A lone cysteine, the only one in the chain, sits in a loop between a threonine and a proline, and it is the most distinctive residue of the site studied here. It belongs to YtxJ, a redox-active protein of the bacillithiol system from Bacilli, and the binder is a small helical protein of 69 residues. The structures are computational models, and the effects on binding are computational predictions too, scored in silico by a model and not measured in an experiment.

Target sequence: MIEVSTENEWQEQVSHVMTPYLLFKHSTTCPISAGAYREVVRFDQRGELPIYLVKVIESRPLSLQLADVFHVPHASPQVILMNKGNPVWNTSHGRITEKNLLAAVSSVSNL

Starting binder sequence: NPPPEFTERDERLMREFSDILFEQGEERARRILDRMRREAGDNPHDRAMYRALRQIFEEVKAELEARRQ

Backbone model:
């Protein structure tokens, strides 16, 4: 998992990626976030695709910018599946599970 | 700071509550919150769980409202 903290880091590292990746918005203050974080870490160990982590409190300008640009309402914890530079699936809160991540990623891999 | 004393079972209950709110709606989730509030009494763990579920309720409700706009 690769942490991205600033708009410049986003532009340099992620904004041009056209292959599938996950964007993970994480917060340490949300009571459900510890469970979601463990689920995402578990999924990342499978090595299916890159996962970029944004800490929504520490990197709030970037977090809000991404919600605006992608037209995906902000939530934390939240995972967004990106393909060809566009959001194609997202989930949040208790629905962030290894099973759901695998299902979503598998559906894009068939394309 | 992570909430003290939350076990894996507690986190499963939080996830289940989130799922109820997404899948079954606000009314059922509100009834669960009201029950938790009534049953918590002076028990610190039960009060902490109630506060956690209330925060989840408000955050999911805000997300659902934002998606309708």
């Amino acid at each position: 998992m690769i942490e991205v903290s600033t708009e410049n880091e986003w532009q340099e590292q992620v904004s041009h990626v056209m292959t599938p990746y996950l964007l993970f918005k994480h917060s340490t203050t949300c009571p459900i976030s510890a469970g979601a974080y463990r689920e995402v870490v578990r999924f990342d160990q499978r090595g299916e695709l890159p996962i970029y982590l944004v800490k929504v409190i520490e990197s709030r300008p970037l977090s809000l910018q991404l919600a605006d640009v992608f037209h995906v309402p902000h939530a934390s914890p939240q995972v967004i599946l990106m393909n060809k530079g566009n959001p194609v699936w997202n989930t949040s809160h208790g629905r962030i599970t290894e099973k759901n991540l695998l299902a979503a990623v598998s559906s894009v891999s068939n394309l | 700071n992570p909430p003290p004393e939350f076990t894996e079972r507690d986190e499963r209950l939080m996830r289940e509550f989130s799922d109820i709110l997404f899948e079954q709606g606000e009314e059922r989730a509100r009834r669960i919150l009201d029950r938790m509030r009534r049953e918590a009494g002076d028990n610190p763990h039960d009060r902490a769980m109630y506060r956690a579920l209330r925060q989840i309720f408000e955050e999911v409700k805000a997300e659902l409202e934002a998606r309708r706009q």

The cysteine is C30. Around it the target offers a greasy patch (P31, I32, A34, G35), a charged helix face (R38, E39, R42), and two loops, one running through P73, H74, A75 and S76, the other through H93, G94 and R95. The starting binder meets this surface with helix 1 and helix 3. Each edit below is tried on the best sequence so far, called the parent sequence.

Q: What does D19S + E59D + A66V do, with one edit on the binder's helix 1 and two on helix 3?

A: The variant is strongly disfavored by the calculation, so the parent sequence stays. In the parent, binder D19 lies at the edge of the target's G94 and R95, E59 is near C30, S76 and H93, and A66 is close to P73, all lightly. The variant has no trustworthy modelled position, so its contacts cannot explain the drop, and the three edits cannot be separated.

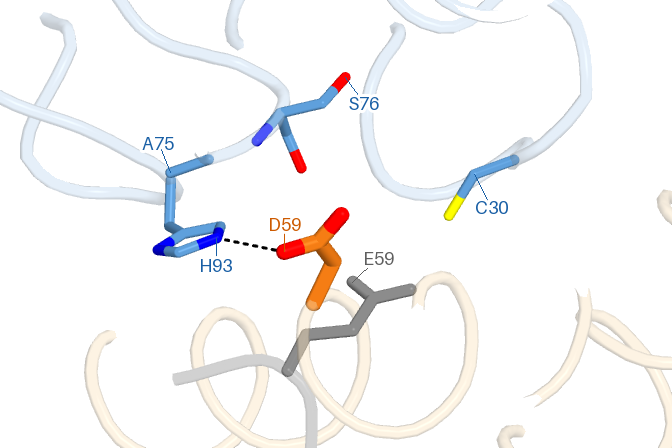
Close-up of E59D, with the old side chain gray, the new one orange, and the target's C30, A75, S76 and H93 in blue. Only one of the repeated predictions is pictured each time, with dashes for its possible hydrogen bonds; the discussion ignores those that don't recur across predictions.

Q: How does the parent sequence respond to F22L + H45S, on helices 1 and 3?

A: It is predicted to bind much more weakly, and the parent is kept. Binder F22 rests against the target's H93 and R95, while H45 has no steady contact with the target. Leucine is still greasy but lacks the aromatic ring, which may matter beside H93. That is only an inference, as the variant's pose is unreliable.

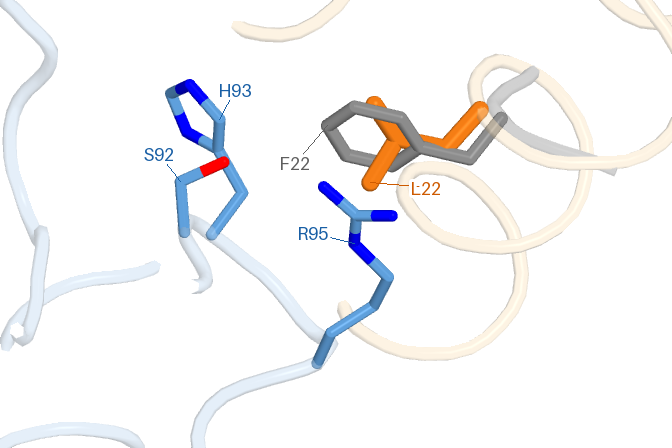
Close-up of F22L, laid onto the earlier design's pose, beside the target's S92, H93 and R95.

Q: What follows from S18T + D19M, two neighbors on helix 1?

A: The predicted effect is strongly negative, and the parent sequence remains. Binder S18 hydrogen-bonds to the backbone of the target's G94, and D19 sits lightly beside G94 and R95. Both replacements are larger, and methionine also removes a negative charge near R95. Either could be the cause, and no dependable pose exists to decide.

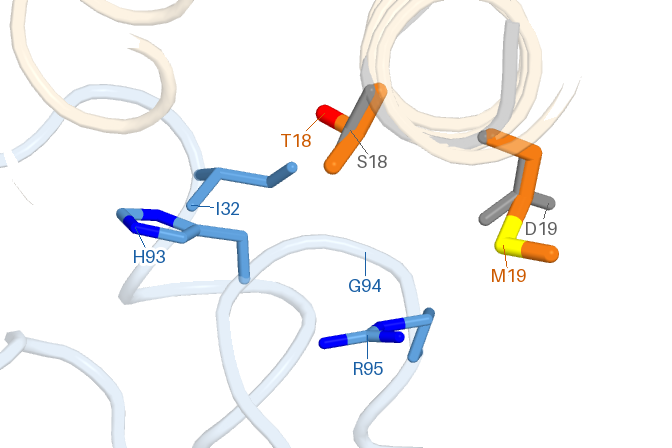
Close-up of S18T and D19M, laid onto the earlier design's pose, with the target's I32, H93, G94 and R95.

Q: And A52S + R67A, on helix 3 and in the loop after it?

A: This variant is expected to be a far weaker binder, so it is not carried forward. Binder A52 sits against the target's P31. R67 lies along P73 and hydrogen-bonds to N90, and alanine is too short and too nonpolar to replace that bond. The serine may contribute too; the pair does not say how much.

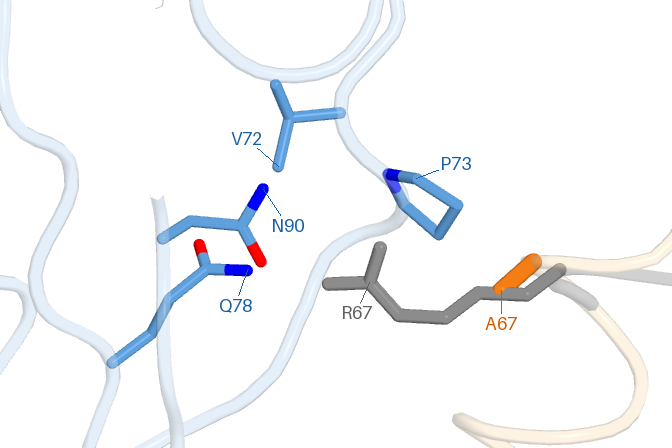
Close-up of R67A, laid onto the earlier design's pose, with the target's V72, P73, Q78 and N90.

Q: What if R15K + F22L + R67K are made together, keeping positive charge at two of the three positions?

A: The calculation disfavors it by a wide margin, and the parent holds. Binder R15 touches the target's G94, F22 covers H93 and R95, and R67 reaches P73 and N90. The charge is preserved at 15 and 67, so the smaller, non-aromatic residue at 22 is one suspect, but without a credible pose the blame stays shared.

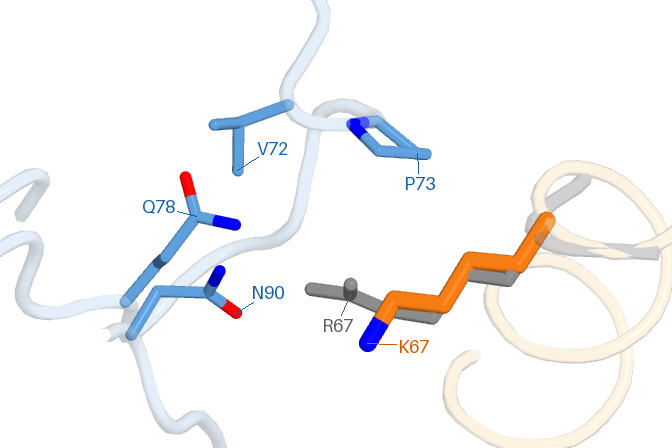
Close-up of R67K, laid onto the earlier design's pose, with the target's V72, P73, Q78 and N90.

Q: What does the single edit M14I do, midway along helix 1?

A: It is predicted to weaken binding, plainly though not drastically, and the parent sequence is retained. Binder M14 lies against the target's P31. Isoleucine is also greasy, but shorter and branched, so it may fill this spot less well in the present surroundings. The model is not sure enough of the pose to confirm that.

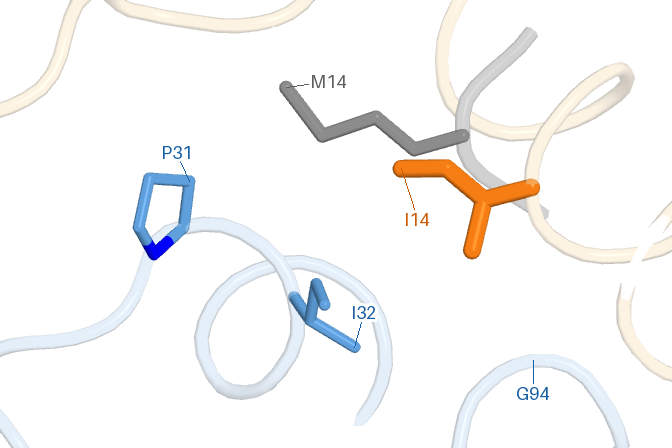
Close-up of M14I, with the target's P31, I32 and G94.

Q: How does R15K + F22Y + E63W fare, with two edits on helix 1 and one on helix 3?

A: The predicted effect is negative, and the parent is unchanged. Binder E63 touches the target's A75 and hydrogen-bonds to S92 and H93. Tryptophan brings bulk and gives up the acid, a likely cost there. Yet R15, near G94, and F22, against H93 and R95, change as well, so no one edit can be blamed.

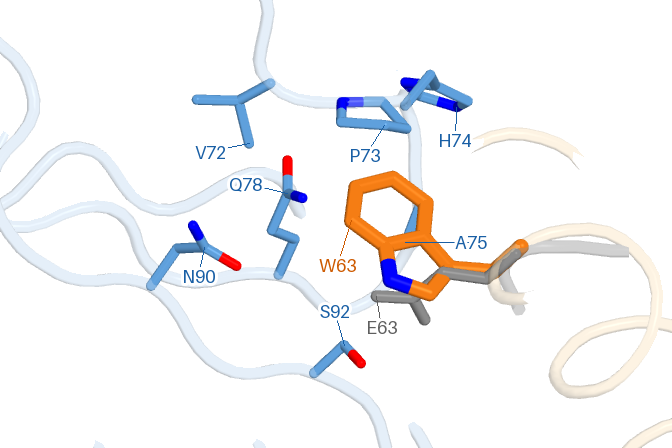
Close-up of E63W, laid onto the earlier design's pose, with the target's V72, P73, H74, A75, Q78, N90 and S92.

Q: What happens with S18A alone, on helix 1?

A: Binding is predicted to weaken greatly, and the parent sequence stands. This edit comes by itself, so the loss belongs to position 18. The serine side chain hydrogen-bonds to the backbone of the target's G94, and alanine has no polar group to do so. Losing that bond is the simplest reading, though the variant's own pose is uncertain.

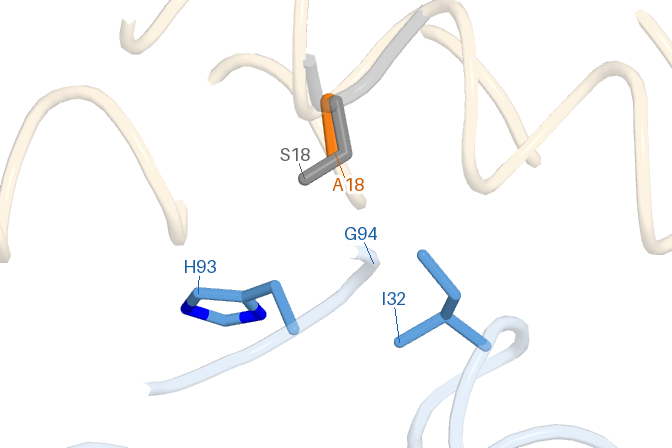
Close-up of S18A, laid onto the earlier design's pose, with the target's I32, H93 and G94.

Q: What does D19N do, swapping an acid on helix 1 for its neutral look-alike?

A: It is favored by the calculation and becomes the new parent sequence. The asparagine stays in light contact with the target's G94 and R95, as the aspartate was. What changes is nearby: binder E63 now forms a salt bridge with R95. Perhaps, with D19's charge gone, R95 is freer to pair with E63.

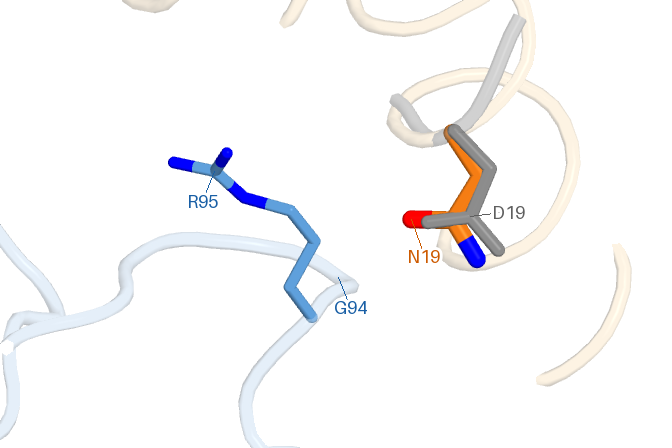
Close-up of D19N, beside the target's G94 and R95.

Q: Now N19D + E59R, the first restoring an acid on helix 1 and the second reversing a charge on helix 3?

A: The variant is expected to bind far more weakly, and N19 stays in the parent. Binder E59 lies lightly by the target's C30, S76 and H93, and arginine there is longer and oppositely charged. Because position 19 also reverts, the size of the drop cannot be assigned to either edit, and the pose is not reliable.

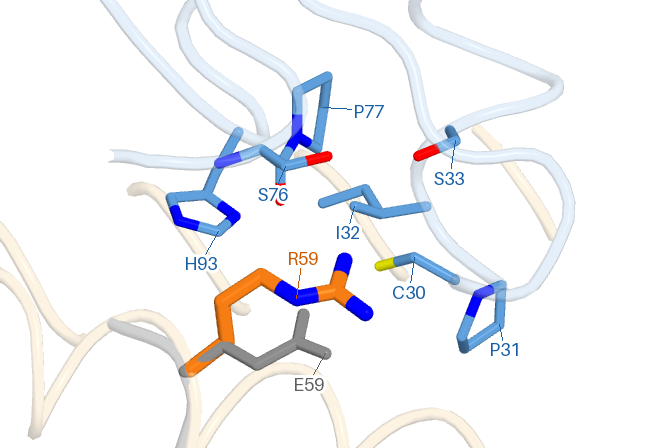
Close-up of E59R, laid onto the earlier design's pose, with the target's C30, P31, I32, S33, S76, P77 and H93.

Q: Does M14L + F22W, two greasy swaps on helix 1, help or hurt?

A: It hurts: the variant is disfavored by the calculation, and the parent is kept. Here the contacts are visible. Binder L14 holds the target's P31 but loses I32, W22 holds R95 but loses H93, and the salt bridge from E63 to R95 disappears. Greasiness is kept at both positions, so a poorer fit is a fair inference.

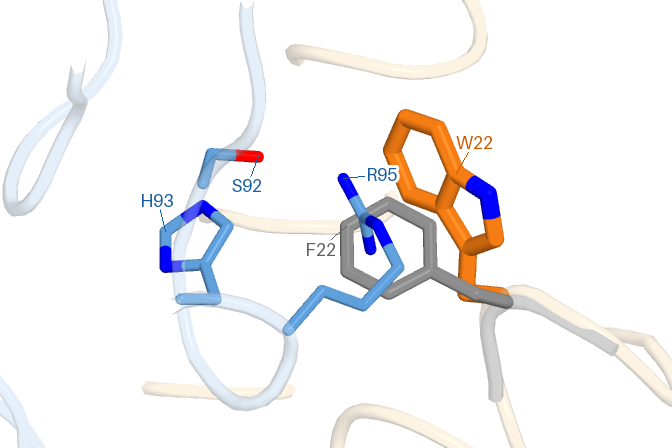
Close-up of F22W, with the target's S92, H93 and R95.

Q: What of S18H + N19W + Q55F, three larger rings spread over helices 1 and 3?

A: The predicted effect is strongly negative, so the parent sequence does not change. Binder S18 hydrogen-bonds to the backbone of the target's G94, N19 sits lightly by G94 and R95, and Q55 rests on P31. Added bulk at all three may crowd the interface, but no sound pose shows where.

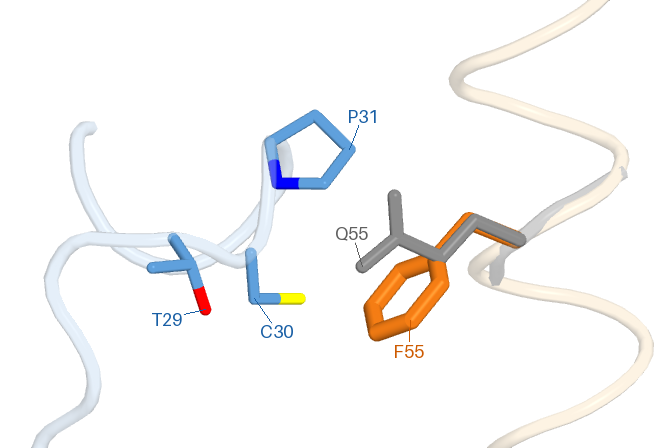
Close-up of Q55F, laid onto the earlier design's pose, with the target's T29, C30 and P31.

Q: What does E11W do, trading an acid near the start of helix 1 for a large aromatic?

A: The calculation sees no real difference, and the parent stays. Binder E11 loses its salt bridge to the target's R38, while W11 covers A34, G35 and R38, and binder E8 now pairs with R38 and R42. Against that, M14 leaves P31, F22 leaves R95, and S18 gives up its bond to G94 for contact with I32. Gains and losses seem to offset.

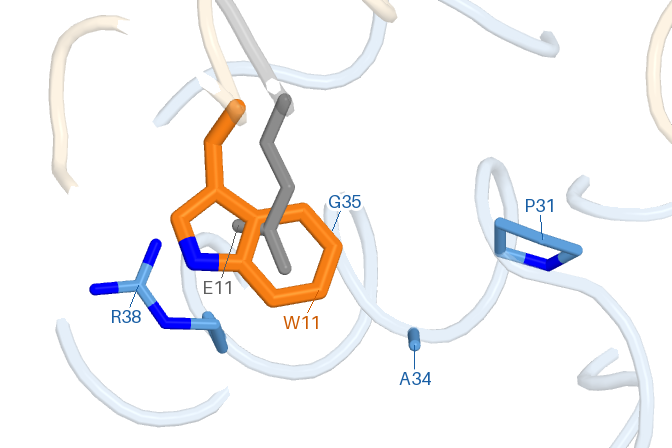
Close-up of E11W, with the target's P31, A34, G35 and R38.

Q: How does F22E + I56T + E59H come out, with one edit on helix 1 and two on helix 3?

A: It is predicted to strengthen binding and is the new parent sequence. Binder E22 still lies against the target's H93, and adds a hydrogen bond to it and a salt bridge to R95. T56 keeps I32. H59 sits on C30 and hydrogen-bonds to the backbone of S76. E63 loses its salt bridge to R95, and S18 its bond to G94. An acid facing R95 makes sense, but the three edits share the credit.

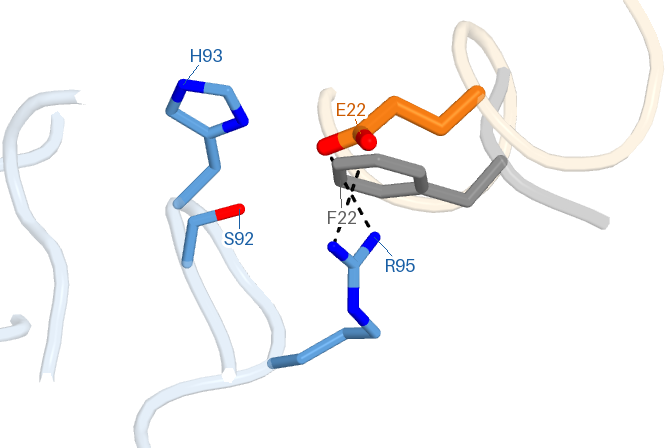
Close-up of F22E, with the target's S92, H93 and R95.

Q: What does H59L do, replacing the new histidine on helix 3 with a greasy residue?

A: Binding is predicted to be far weaker, and H59 stays. The leucine still touches the target's C30 but loses the hydrogen bond to the backbone of S76, which a nonpolar side chain cannot make. Binder S18 regains its bond to G94, evidently without making up the loss. With a single edit, the result points to a polar need at 59.

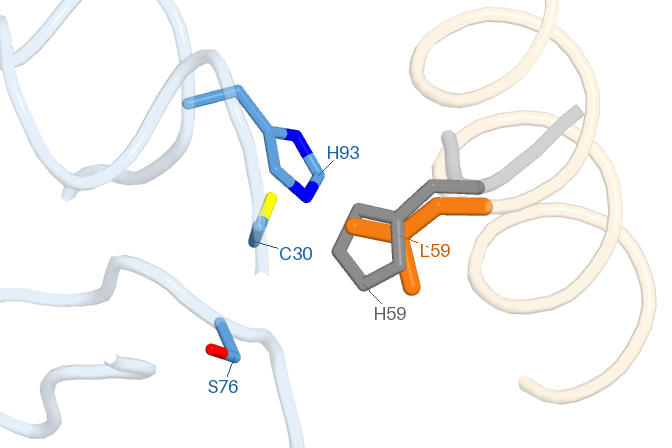
Close-up of H59L, with the target's C30, S76 and H93.

Q: And N19Q + A52L, each a longer version of what was there, on helices 1 and 3?

A: The variant is strongly disfavored, leaving the parent as it was. Binder N19 rests on the target's G94 and A52 on P31. Both new side chains are larger, so crowding is a reasonable guess for either, but the model offers no firm pose and the edits are not separated.

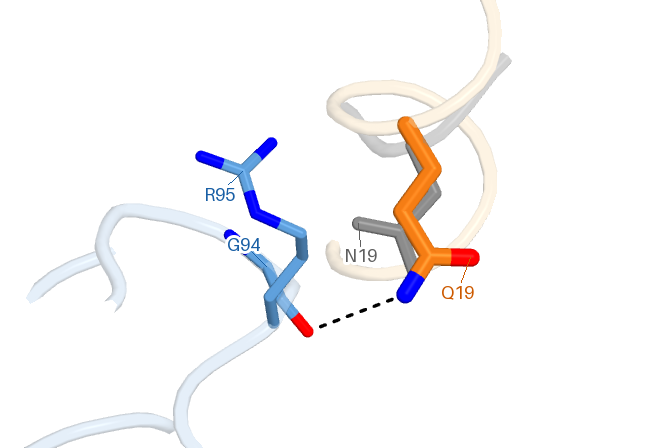
Close-up of N19Q, with the target's G94 and R95.

Q: What if E11W + M14I, both seen before on their own, are combined on helix 1?

A: The pair is expected to be a much stronger binder, and it becomes the parent sequence. W11 covers the target's A34, G35 and R38, giving up E11's salt bridge to R38, and I14 moves from P31 to I32. Binder R67 loses its contact with P73. Perhaps the two greasy side chains suit this patch better together; neither was favored alone, though in earlier parents.

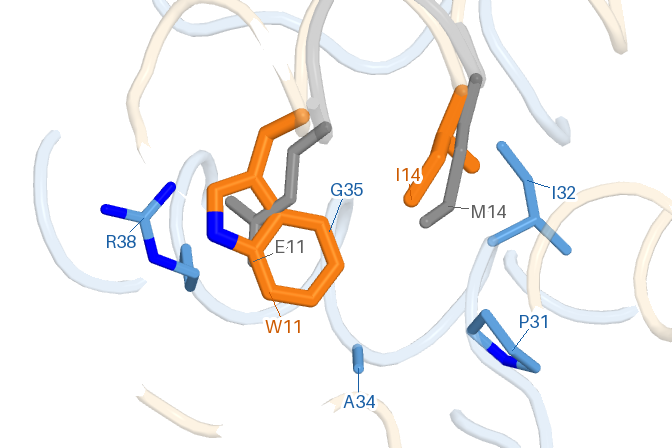
Close-up of E11W and M14I, with the target's P31, I32, A34, G35 and R38.

Q: What does R67K do by itself, in the loop after helix 3?

A: The prediction is essentially unchanged, so the parent is kept. Binder R67 only grazes the target's P73; K67 does the same and also comes near H74 and A75. The positive charge is preserved and the contacts are slight either way, which fits a neutral result.

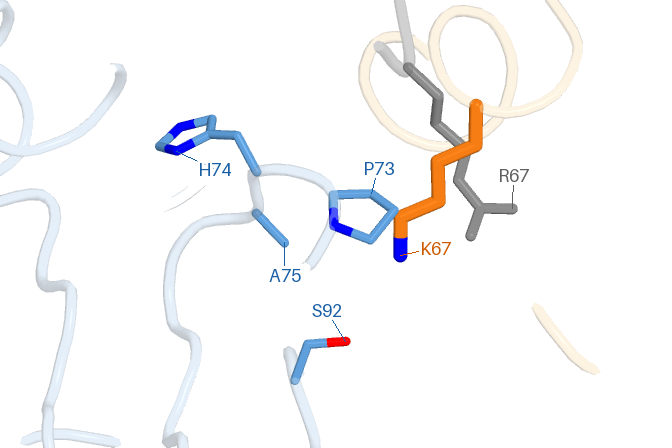
Close-up of R67K, with the target's P73, H74, A75 and S92.

Q: How does E22L + R67K do, adding a helix 1 edit to that lysine?

A: It is predicted to weaken binding, and the parent sequence remains. Since R67K alone is neutral, the loss points to E22L. Leucine still rests on the target's H93 but cannot keep the hydrogen bond to H93 or the salt bridge to R95. Binder V60 also leaves H93, while S18 regains its bond to G94.

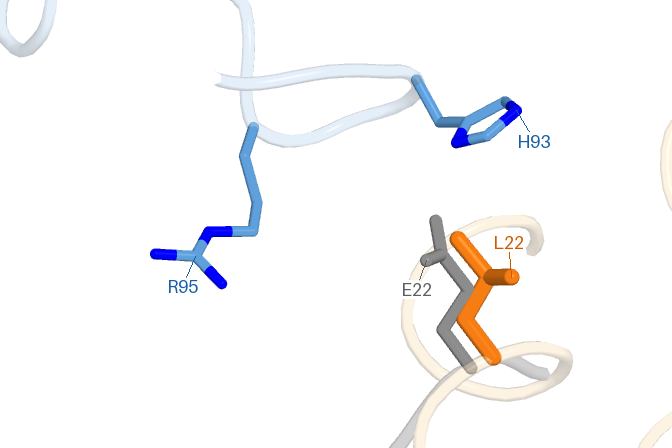
Close-up of E22L, with the target's H93 and R95.

The best design overall is therefore the E11W + M14I variant, which also carries D19N, F22E, I56T and E59H. It is predicted to bind far better than the starting binder.

Final binder sequence: NPPPEFTERDWRLIREFSNILEEQGEERARRILDRMRREAGDNPHDRAMYRALRQTFEHVKAELEARRQ

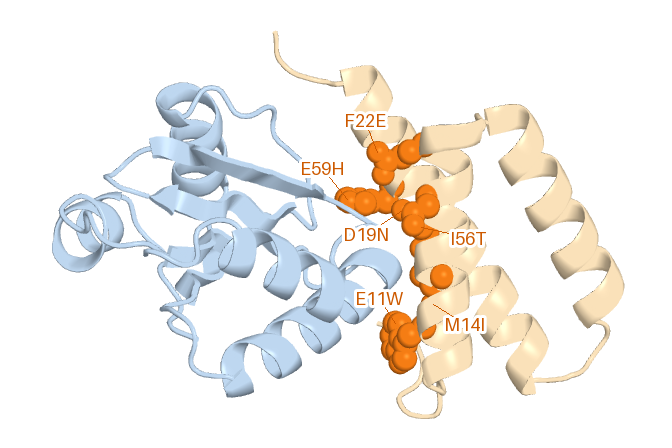
The whole final complex, with the target pale blue, the binder pale orange, and the side chains that differ from the start as orange spheres.

What does this target want from a binder? The predictions favor greasy cover over A34, G35 and I32, supplied by W11 and I14 as a pair, with the acid E8 beside them to hold R38 and R42. They favor an acid at 22, facing H93 and R95: leucine there looks worse, and the aromatic versions appeared only in weaker parents or failing combinations. At 59 they favor a histidine that touches C30 and bonds to S76; leucine fails alone, while aspartate and arginine failed in company.

Small side chains look safer in several places. Serine is best kept at 18, where alanine alone is costly, although its bond to G94 comes and goes, so the reason is unsettled. Asparagine is favored over aspartate at 19 in a direct swap; the other residues tried there came with additional edits. Alanine at 52 and glutamine at 55, both against P31, are safest left alone, as is E63 near A75, S76 and H93, though the evidence is again from combinations. Position 67 accepts arginine or lysine.

What to avoid, on these predictions, is greasy side chains where H93, R95 or S76 can be met by a polar or charged one and, more tentatively, added bulk near G94 and P31.